How can a nanobody grip a surface made almost entirely of loops? On this target, a phytocyanin domain-containing protein from Liliopsida, the site mixed aromatic rings and aliphatic side chains with acidic groups and glycines. A partner had to cover the greasy parts while satisfying any polar atoms it buried. All structures and outcomes here were computed, not measured: each effect came from comparing how a structure prediction model rated the interfaces.

Target sequence: MKKLILVVIWGTFLTGGQQRSAAVEHIVGNSTWTIPASNSYYNDWARNTTFLVGDDLVFKFETGFYDMIQVSREEYEGCRYENPYRSFVIGPAKITFREEGTFYYLCSFGNYCSLGMNFYVYVQA

Starting nanobody: EVQLVESGGGVVQPGGSLRLSCVASRIIFIINAQAWYRQTPGNQRDWLATITSDHRTYYADSVKGRFTVSRDNAKNTVYLQMNSLRPEDTALYYCRDKPSIYWGQGTLVTVSS

Co-folded model of the target and the binder:
């Protein structure tokens, strides 16, 4: 005697779709954007952080005391800022990474860049 | 530790001028950027101008061309020269050398006929 068992097979929708993690908001230096205690502070932070396209970079500072300038590699190496890609005087400053690459940042006030208010990031797709 | 004292406020007619002073108690003044702010009742404090230790200046759009910030490091003093004053410049004016939750007493500027 054949029993008809209605087996409801739940359709598996194993698509090849990859779920990306949510975009990350990176607080520069995990604190305020300021003159650091050591010259390598911000670059050490950046080398221990993964940056992806779509992530945000946030510079936390009070307007009036710092700026944030995105510069070329050559300008970064000399703490120069004559042709900036971006310039922010109003804090906090936020940018979104729109493409992979290497990006360079500094503060142009006084000698703050030479005191360690600078870093660069590698951004991966 | 560093105290900043604002002075030079007063009553002035529209179109007039005033020079505000900000005197620091310590030499550390020559390292930090110095900034001016103002506040009207019921509003947030607005940034006006910054001068760096190497004498570069930055201005809010609302005051650019009318206000000039300068510094005299020998006197530990920052100045705000305010020209072509308007009624909307009526406010309590503050100077600061670092971010803080504390503000000084300020100096009152009143622009009225």
């Amino acid at each position: 005697m054949k029993k008809l068992i209605l087996v409801v097979i739940w359709g598996t929708f194993l698509t090849g779709g990859q779920q990306r993690s949510a975009a990350v908001e990176h607080i520069v230096g995990n604190s305020t954007w300021t003159i650091p205690a050591s010259n390598s502070y911000y670059n050490d932070w950046a080398r221990n952080t993964t940056f992806l396209v779509g992530d945000d970079l946030v510079f936390k500072f009070e307007t009036g005391f710092y700026d944030m300038i995105q510069v070329s590699r050559e300008e970064y190496e000399g703490c120069r800022y004559e042709n900036p890609y971006r310039s922010f005087v109003i804090g906090p400053a936020k940018i979104t990474f729109r493409e992979e690459g290497t990006f360079y940042y500094l503060c142009s006030f006084g000698n703050y860049c030479s005191l360690g208010m600078n870093f660069y990031v590698y951004v991966q797709a | 530790e560093v105290q900043l004292v604002e002075s030079g406020g007063g009553v002035v007619q529209p179109g007039g001028s005033l020079r505000l002073s900000c005197v620091a108690s310590r030499i550390i003044f020559i390292i930090n950027a110095q900034a001016w702010y103002r506040q009207t009742p019921g509003n947030q404090r607005d940034w006006l101008a910054t001068i760096t230790s190497d004498h570069r200046t930055y201005y809010a759009d609302s005051v650019k061309g009318r206000f000039t910030v300068s510094r005299d490091n020998a006197k530990n003093t920052v100045y705000l020269q305010m020209n072509s004053l308007r009624p909307e410049d009526t406010a309590l004016y503050y100077c600061r050398d670092k971010p803080s939750i504390y503000w000084g007493q300020g100096t009152l500027v009143t622009v009225s006929s």

Numbering runs sequentially along each chain and follows no antibody scheme. Mutations always refer to the binder, and each mutant was built on and compared with the incumbent, the best design up to that point.

## Mutant 1: position 97

With p.Asp97Thr, predicted affinity was essentially unchanged, and the starting design remained the incumbent. This CDR3 residue only grazed target Phe65, whether as a charged aspartate or a neutral threonine. Binder Arg56 gained contact with target Gly110 while binder Tyr37 and Pro99 lost their packing against target Phe65, among other small exchanges that may have cancelled out.

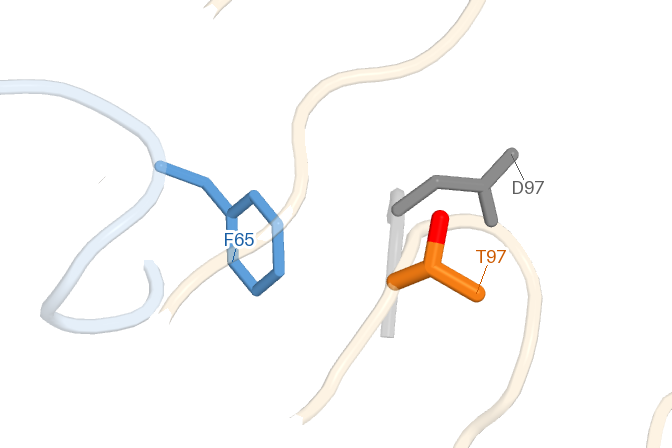
The site of p.Asp97Thr beside target Phe65, with the old side chain gray, the new one orange and the target blue, as in all the close-ups. Each close-up shows one of several predicted models, with close polar atoms joined by dashes; a bond that most other predictions lack is treated as absent in the text.

## Mutant 2: positions 58 and 100

The pair p.Tyr58Asn/p.Ser100Asn came out far behind in the prediction, and the model could not place it reliably. In CDR2, Tyr58 had rested against target Phe109, whereas Ser100 in CDR3 had only brushed target Glu62. Trading an aromatic ring for a small amide seemed the likelier cause, though the two mutations were not separated.

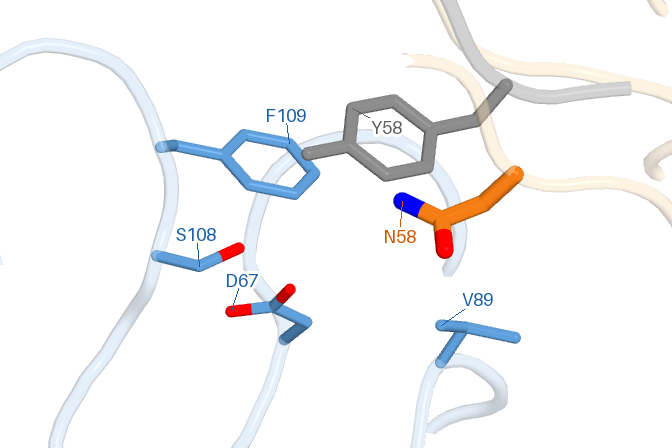
Close-up of p.Tyr58Asn with target Asp67, Val89, Ser108 and Phe109.

## Mutant 3: positions 56 and 96

The mutant p.Arg56Trp/p.Arg96Lys was a much poorer predicted binder, with no trustworthy pose. Arg56 in CDR2 had hydrogen-bonded to the backbone of target Ser108, and Arg96 in CDR3 had paired with target Glu62 while lying against target Phe65. Tryptophan lacks arginine's flexible reach, and lysine keeps the charge but loses the flat guanidinium group. Either loss could have mattered.

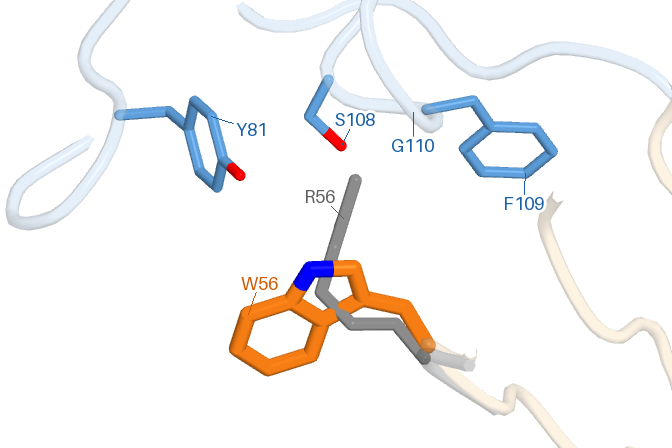
The p.Arg56Trp mutation laid onto the incumbent's pose, near target Tyr81, Ser108, Phe109 and Gly110.

## Mutant 4: position 56

On its own, p.Arg56Gly was predicted to weaken binding. The hydrogen bond to target Ser108 disappeared, and glycine made no stable contact in its place. The binder shifted, gaining a hydrogen bond from its Tyr58 to the backbone of target Gly110 but losing some packing on target Gly64 and Phe65. The arginine had probably helped hold the binder's orientation.

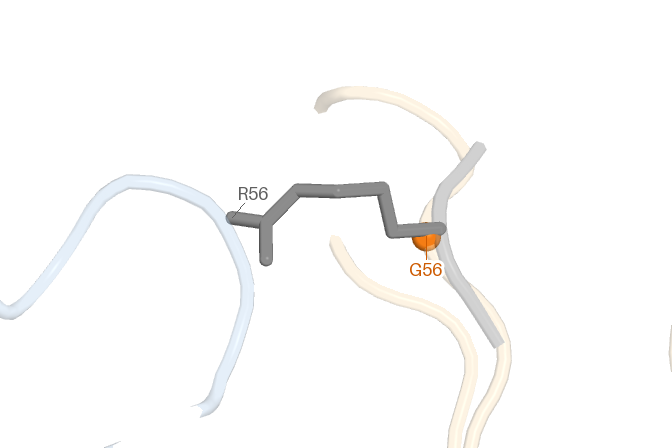
The site of p.Arg56Gly, with the old binder laid onto the new pose and no target residue near enough to draw.

## Mutant 5: position 97

The mutation p.Asp97Ser outperformed the starting design in silico and became the incumbent. Like aspartate, serine scarcely met target Phe65, and binder Ala35 and Thr50 each lost a packing contact, so the contacts did not explain the gain. Since threonine had also removed the charge without benefit, a smaller, unbranched side chain may have suited the CDR3 loop.

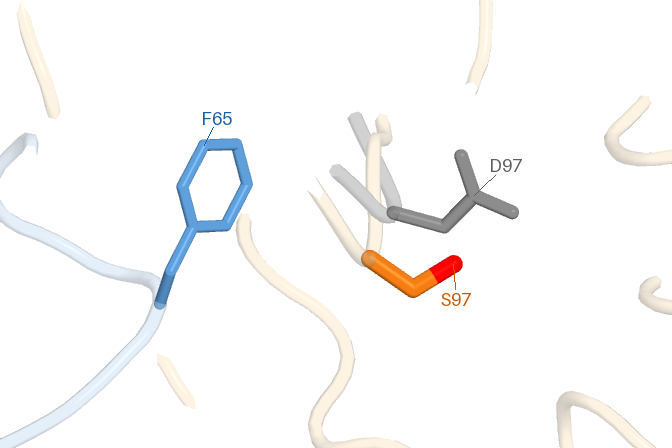
Close-up of p.Asp97Ser with target Phe65.

## Mutant 6: positions 97 and 99

Predicted affinity fell sharply with p.Ser97Gly/p.Pro99Thr, and the binder's placement became uncertain. Ser97 had been marginal to the interface, but Pro99 had nestled against target Phe65 and Tyr66. Proline restrains the backbone and offers a nonpolar ring to aromatic neighbours. Removing it while adding a flexible glycine may have loosened CDR3.

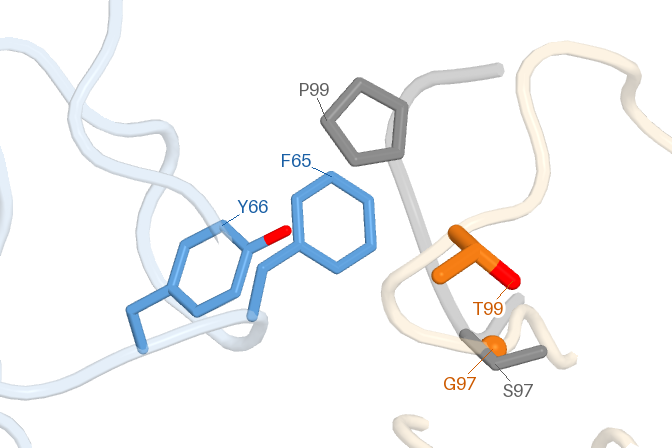
The p.Ser97Gly/p.Pro99Thr mutant laid onto the incumbent's pose, beside target Phe65 and Tyr66.

## Mutant 7: position 32

The mutant p.Asn32Tyr came out ahead in the prediction and took over as incumbent, keeping Ser97. In CDR1, Asn32 had made only glancing contact with target Ile35 and Tyr112. Tyrosine packed against that isoleucine, and binder Arg56 also settled against target Ser108. The larger ring plausibly covered nonpolar surface that the short amide could not.

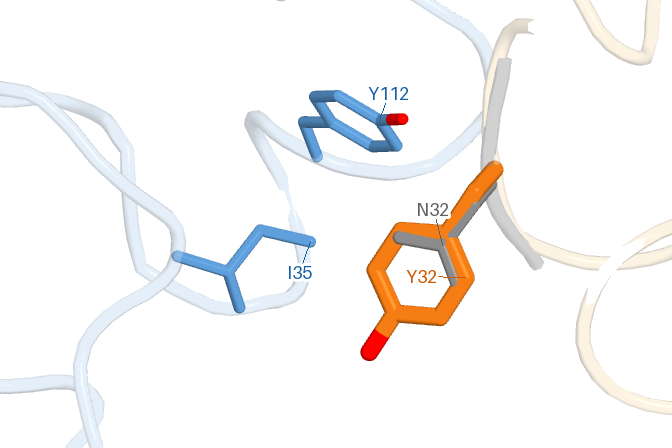
Close-up of p.Asn32Tyr with target Ile35 and Tyr112.

## Mutant 8: positions 53 and 97

Together, p.Ser53Thr/p.Ser97Ala were predicted to strengthen binding, and both joined Tyr32 in the new incumbent. Before and after, position 53 in CDR2 only skimmed target Gly110, as position 97 did target Phe65. The new contact lay elsewhere, between framework Trp103 and target Phe65. This suggested an indirect adjustment of the fit, which could not be assigned to either mutation alone.

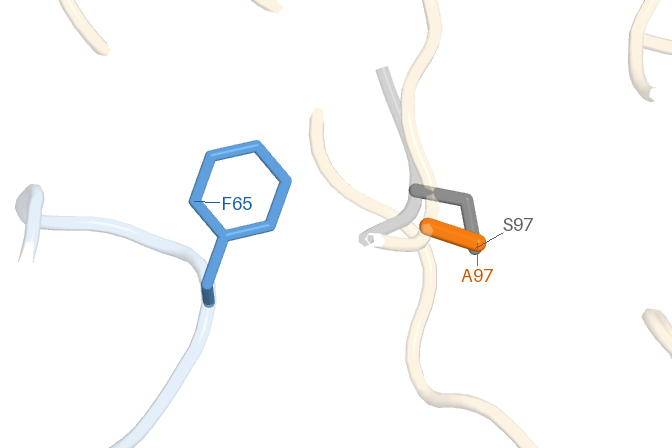
Close-up of p.Ser97Ala with target Phe65.

## Mutant 9: position 99

The single mutation p.Pro99Leu underperformed badly in silico and left no dependable pose. Leucine is hydrophobic too, yet it did not stand in for the proline that had lain against target Phe65 and Tyr66. The position therefore seemed to need proline's compact shape or backbone restraint.

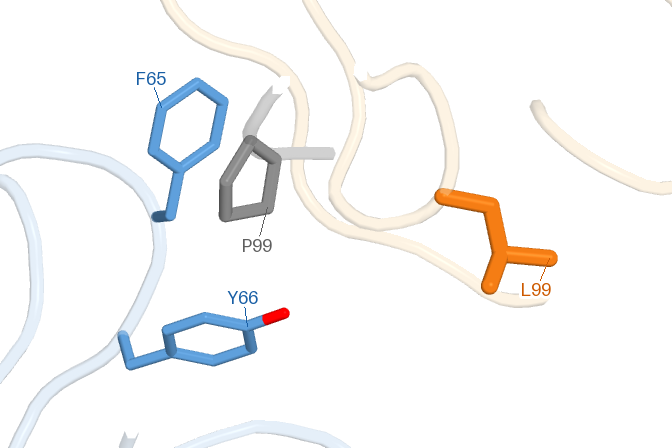
The p.Pro99Leu mutation laid onto the incumbent's pose, beside target Phe65 and Tyr66.

## Mutant 10: positions 33 and 35

With p.Ala33Met/p.Ala35His, predicted affinity dropped steeply, and the model found no convincing arrangement. Both CDR1 alanines had sat close to the target: Ala33 touched target Phe109 and made a backbone hydrogen bond to target Tyr112, while Ala35 lay against target Gly64. There was probably too little room for one or both larger side chains.

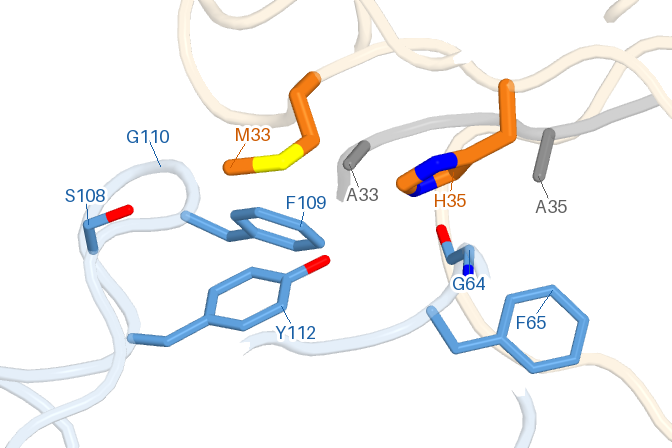
Close-up of p.Ala33Met/p.Ala35His with target Gly64, Phe65, Ser108, Phe109, Gly110 and Tyr112.

## Mutant 11: position 53

The mutant p.Thr53Ile was a far poorer predicted binder. Threonine's faint contact with target Gly110 gave way to no consistent contact, and binder Trp103 came off target Phe65. These changes hardly accounted for so large a drop. Serine and threonine both carry a hydroxyl, so a small polar group may have supported CDR2.

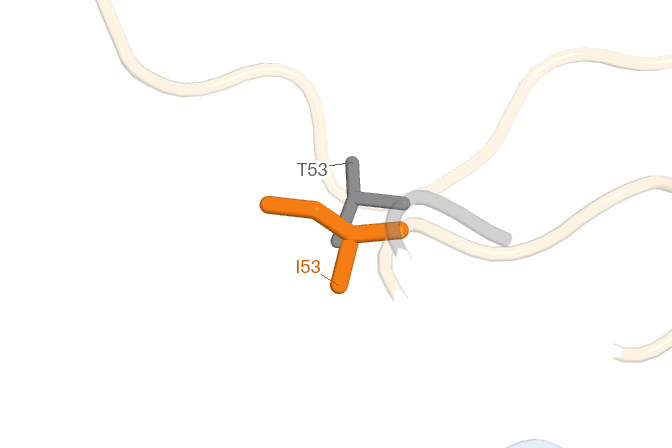
The site of p.Thr53Ile, with the old binder laid onto the new pose and no target residue within drawing range.

## Mutant 12: position 98

The mutation p.Lys98Ile was predicted to weaken binding greatly, and its pose was unresolved. Lys98 in CDR3 had hardly touched target Phe65, so lost contacts offered little explanation. Replacing a flexible, charged chain with a branched hydrophobic one may have disturbed the loop next to binder Pro99.

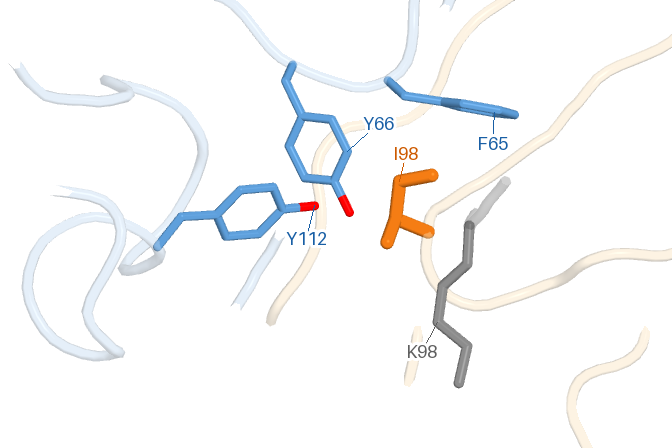
Close-up of p.Lys98Ile with target Phe65, Tyr66 and Tyr112.

## Mutant 13: position 58

The mutant p.Tyr58Arg finished well behind the incumbent in the prediction. Tyrosine had packed on target Val89 and Phe109; arginine kept the valine contact, left the phenylalanine and formed a salt bridge with target Asp67. Binder Arg96 also regained its bridge to target Glu62, which the incumbent lacked. However, binder Arg56 lost a hydrogen bond to target Ser108, and binder Trp103 left target Phe65. Two added ion pairs apparently could not repay these losses, perhaps because charges must shed water to pair.

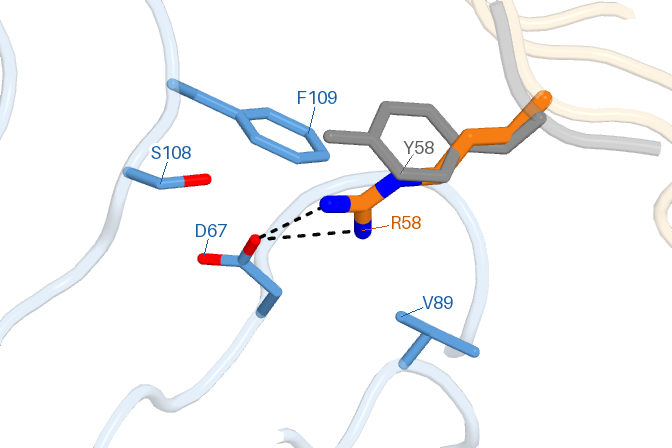
Close-up of p.Tyr58Arg with target Asp67, Val89, Ser108 and Phe109.

## Mutant 14: positions 50 and 99

Predicted affinity fell a long way with p.Thr50Ser/p.Pro99Leu. In CDR2, serine preserved threonine's hydrogen bond to the backbone of target Gly64 and its packing on target Phe109. Leu99, by contrast, held no lasting contact. Despite a few gains elsewhere, CDR1 lost contacts with target Ile35, Phe109 and Tyr112. Because p.Pro99Leu alone had caused a large drop, it was the likely cause here.

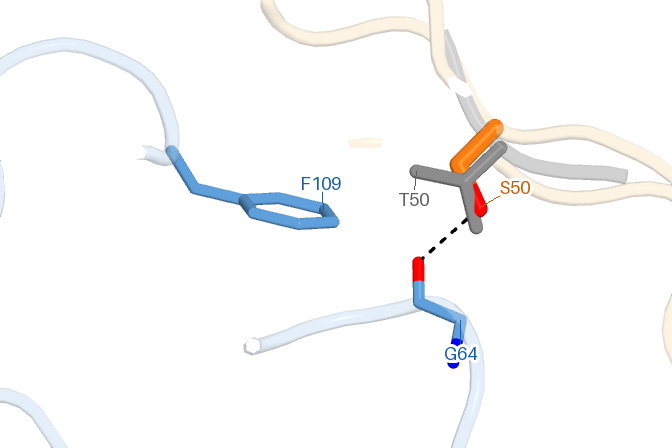
Close-up of p.Thr50Ser with target Gly64 and Phe109.

## Mutant 15: position 96

The mutation p.Arg96Tyr underperformed by a wide margin in silico, and the complex could not be modelled with confidence. In the incumbent, Arg96 packed on target Phe65 without a salt bridge. An aromatic ring was no substitute, suggesting that arginine's particular combination of length, flat tip and charge suited this spot.

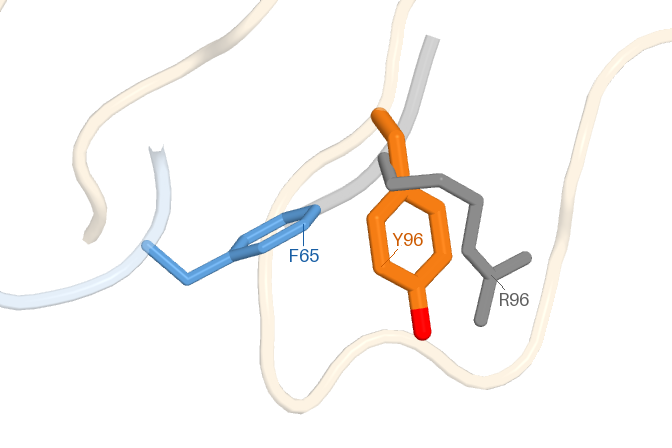
Close-up of p.Arg96Tyr with target Phe65.

## Mutant 16: positions 98 and 99

The double mutant p.Lys98Gly/p.Pro99Tyr came out far behind in the prediction, without a credible pose. Lys98 had been peripheral, while Pro99 had fitted against target Phe65 and Tyr66. The result matched the earlier proline replacements, although the glycine could also have contributed by making CDR3 more flexible.

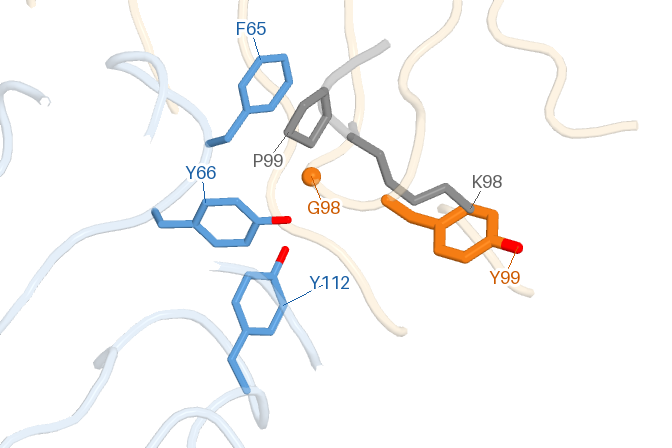
The p.Lys98Gly/p.Pro99Tyr mutant laid onto the incumbent's pose, near target Phe65, Tyr66 and Tyr112.

## Mutant 17: positions 32 and 97

Combining p.Tyr32Leu/p.Ala97Phe gave a much poorer predicted binder. The incumbent's Tyr32 spanned target Ile35 and Tyr112, but leucine reached only the latter. Phe97, for all its bulk, still only grazed target Phe65, and binder Trp103 lost its contact there. Binder Arg96 again paired with target Glu62, without rescuing the design. Shorter reach at 32, crowding at 97 or both could have been responsible.

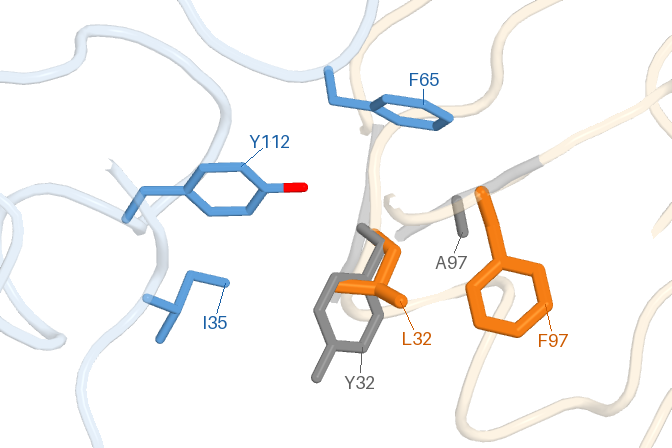
Close-up of p.Tyr32Leu/p.Ala97Phe with target Ile35, Phe65 and Tyr112.

## Mutant 18: position 98

Alone, p.Lys98Gly was predicted to weaken binding, though less severely than when paired with p.Pro99Tyr. Both lysine and glycine made minimal contact with target Phe65, but binder Trp103 no longer packed against it. With isoleucine also disfavoured, the lysine seemed to act indirectly, perhaps by maintaining the shape of CDR3.

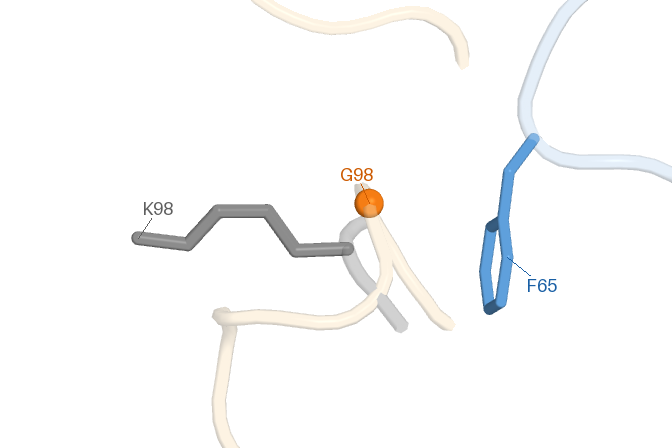
Close-up of p.Lys98Gly with target Phe65.

## What the predictions favored

The best design was mutant 8, which carried p.Asn32Tyr/p.Ser53Thr/p.Asp97Ala relative to the start. It was a far better predicted binder than the starting nanobody, and its interface was modelled with confidence.

Final sequence: EVQLVESGGGVVQPGGSLRLSCVASRIIFIIYAQAWYRQTPGNQRDWLATITTDHRTYYADSVKGRFTVSRDNAKNTVYLQMNSLRPEDTALYYCRAKPSIYWGQGTLVTVSS

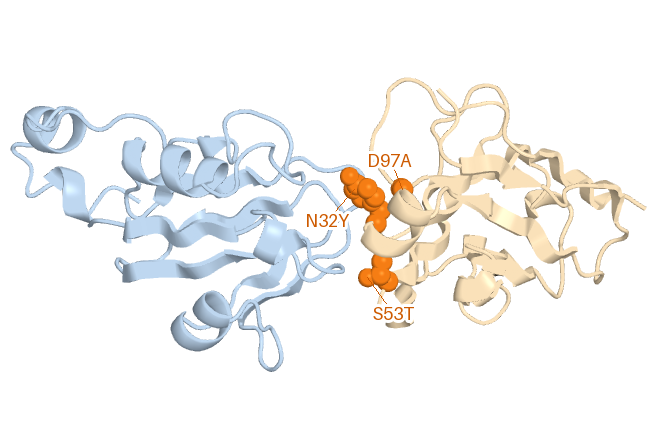
The whole final complex, with the target pale blue, the binder pale orange and the side chains that differ from the start as orange spheres.

The predictions favored a binder that enclosed two target phenylalanines. Target Phe65 was surrounded by binder Tyr37, Arg96, Pro99 and Trp103, and target Phe109 by binder Ala33, Thr50, Thr52 and Tyr58. Binder Tyr32 extended the interface to target Ile35 and Tyr112, while framework Trp47 covered target Thr63, Gly64 and Ile90. Binder Tyr37, Thr50 and Arg56 hydrogen-bonded to the target backbone at Thr63, Gly64 and Ser108, respectively.

On the binder, the preferred side chains were aromatic at 32 and 58, arginine at 56 and 96, and proline at 99. Small residues appeared to suit 33, 35 and 97, though the evidence against bulk there came from paired mutations. A small hydroxyl-bearing residue at 53 and lysine at 98 were also favored despite making little contact. The changes to avoid were replacing the proline, crowding the close-fitting alanines, putting branched hydrophobic residues at 53 or 98, and giving up aromatic packing for a salt bridge.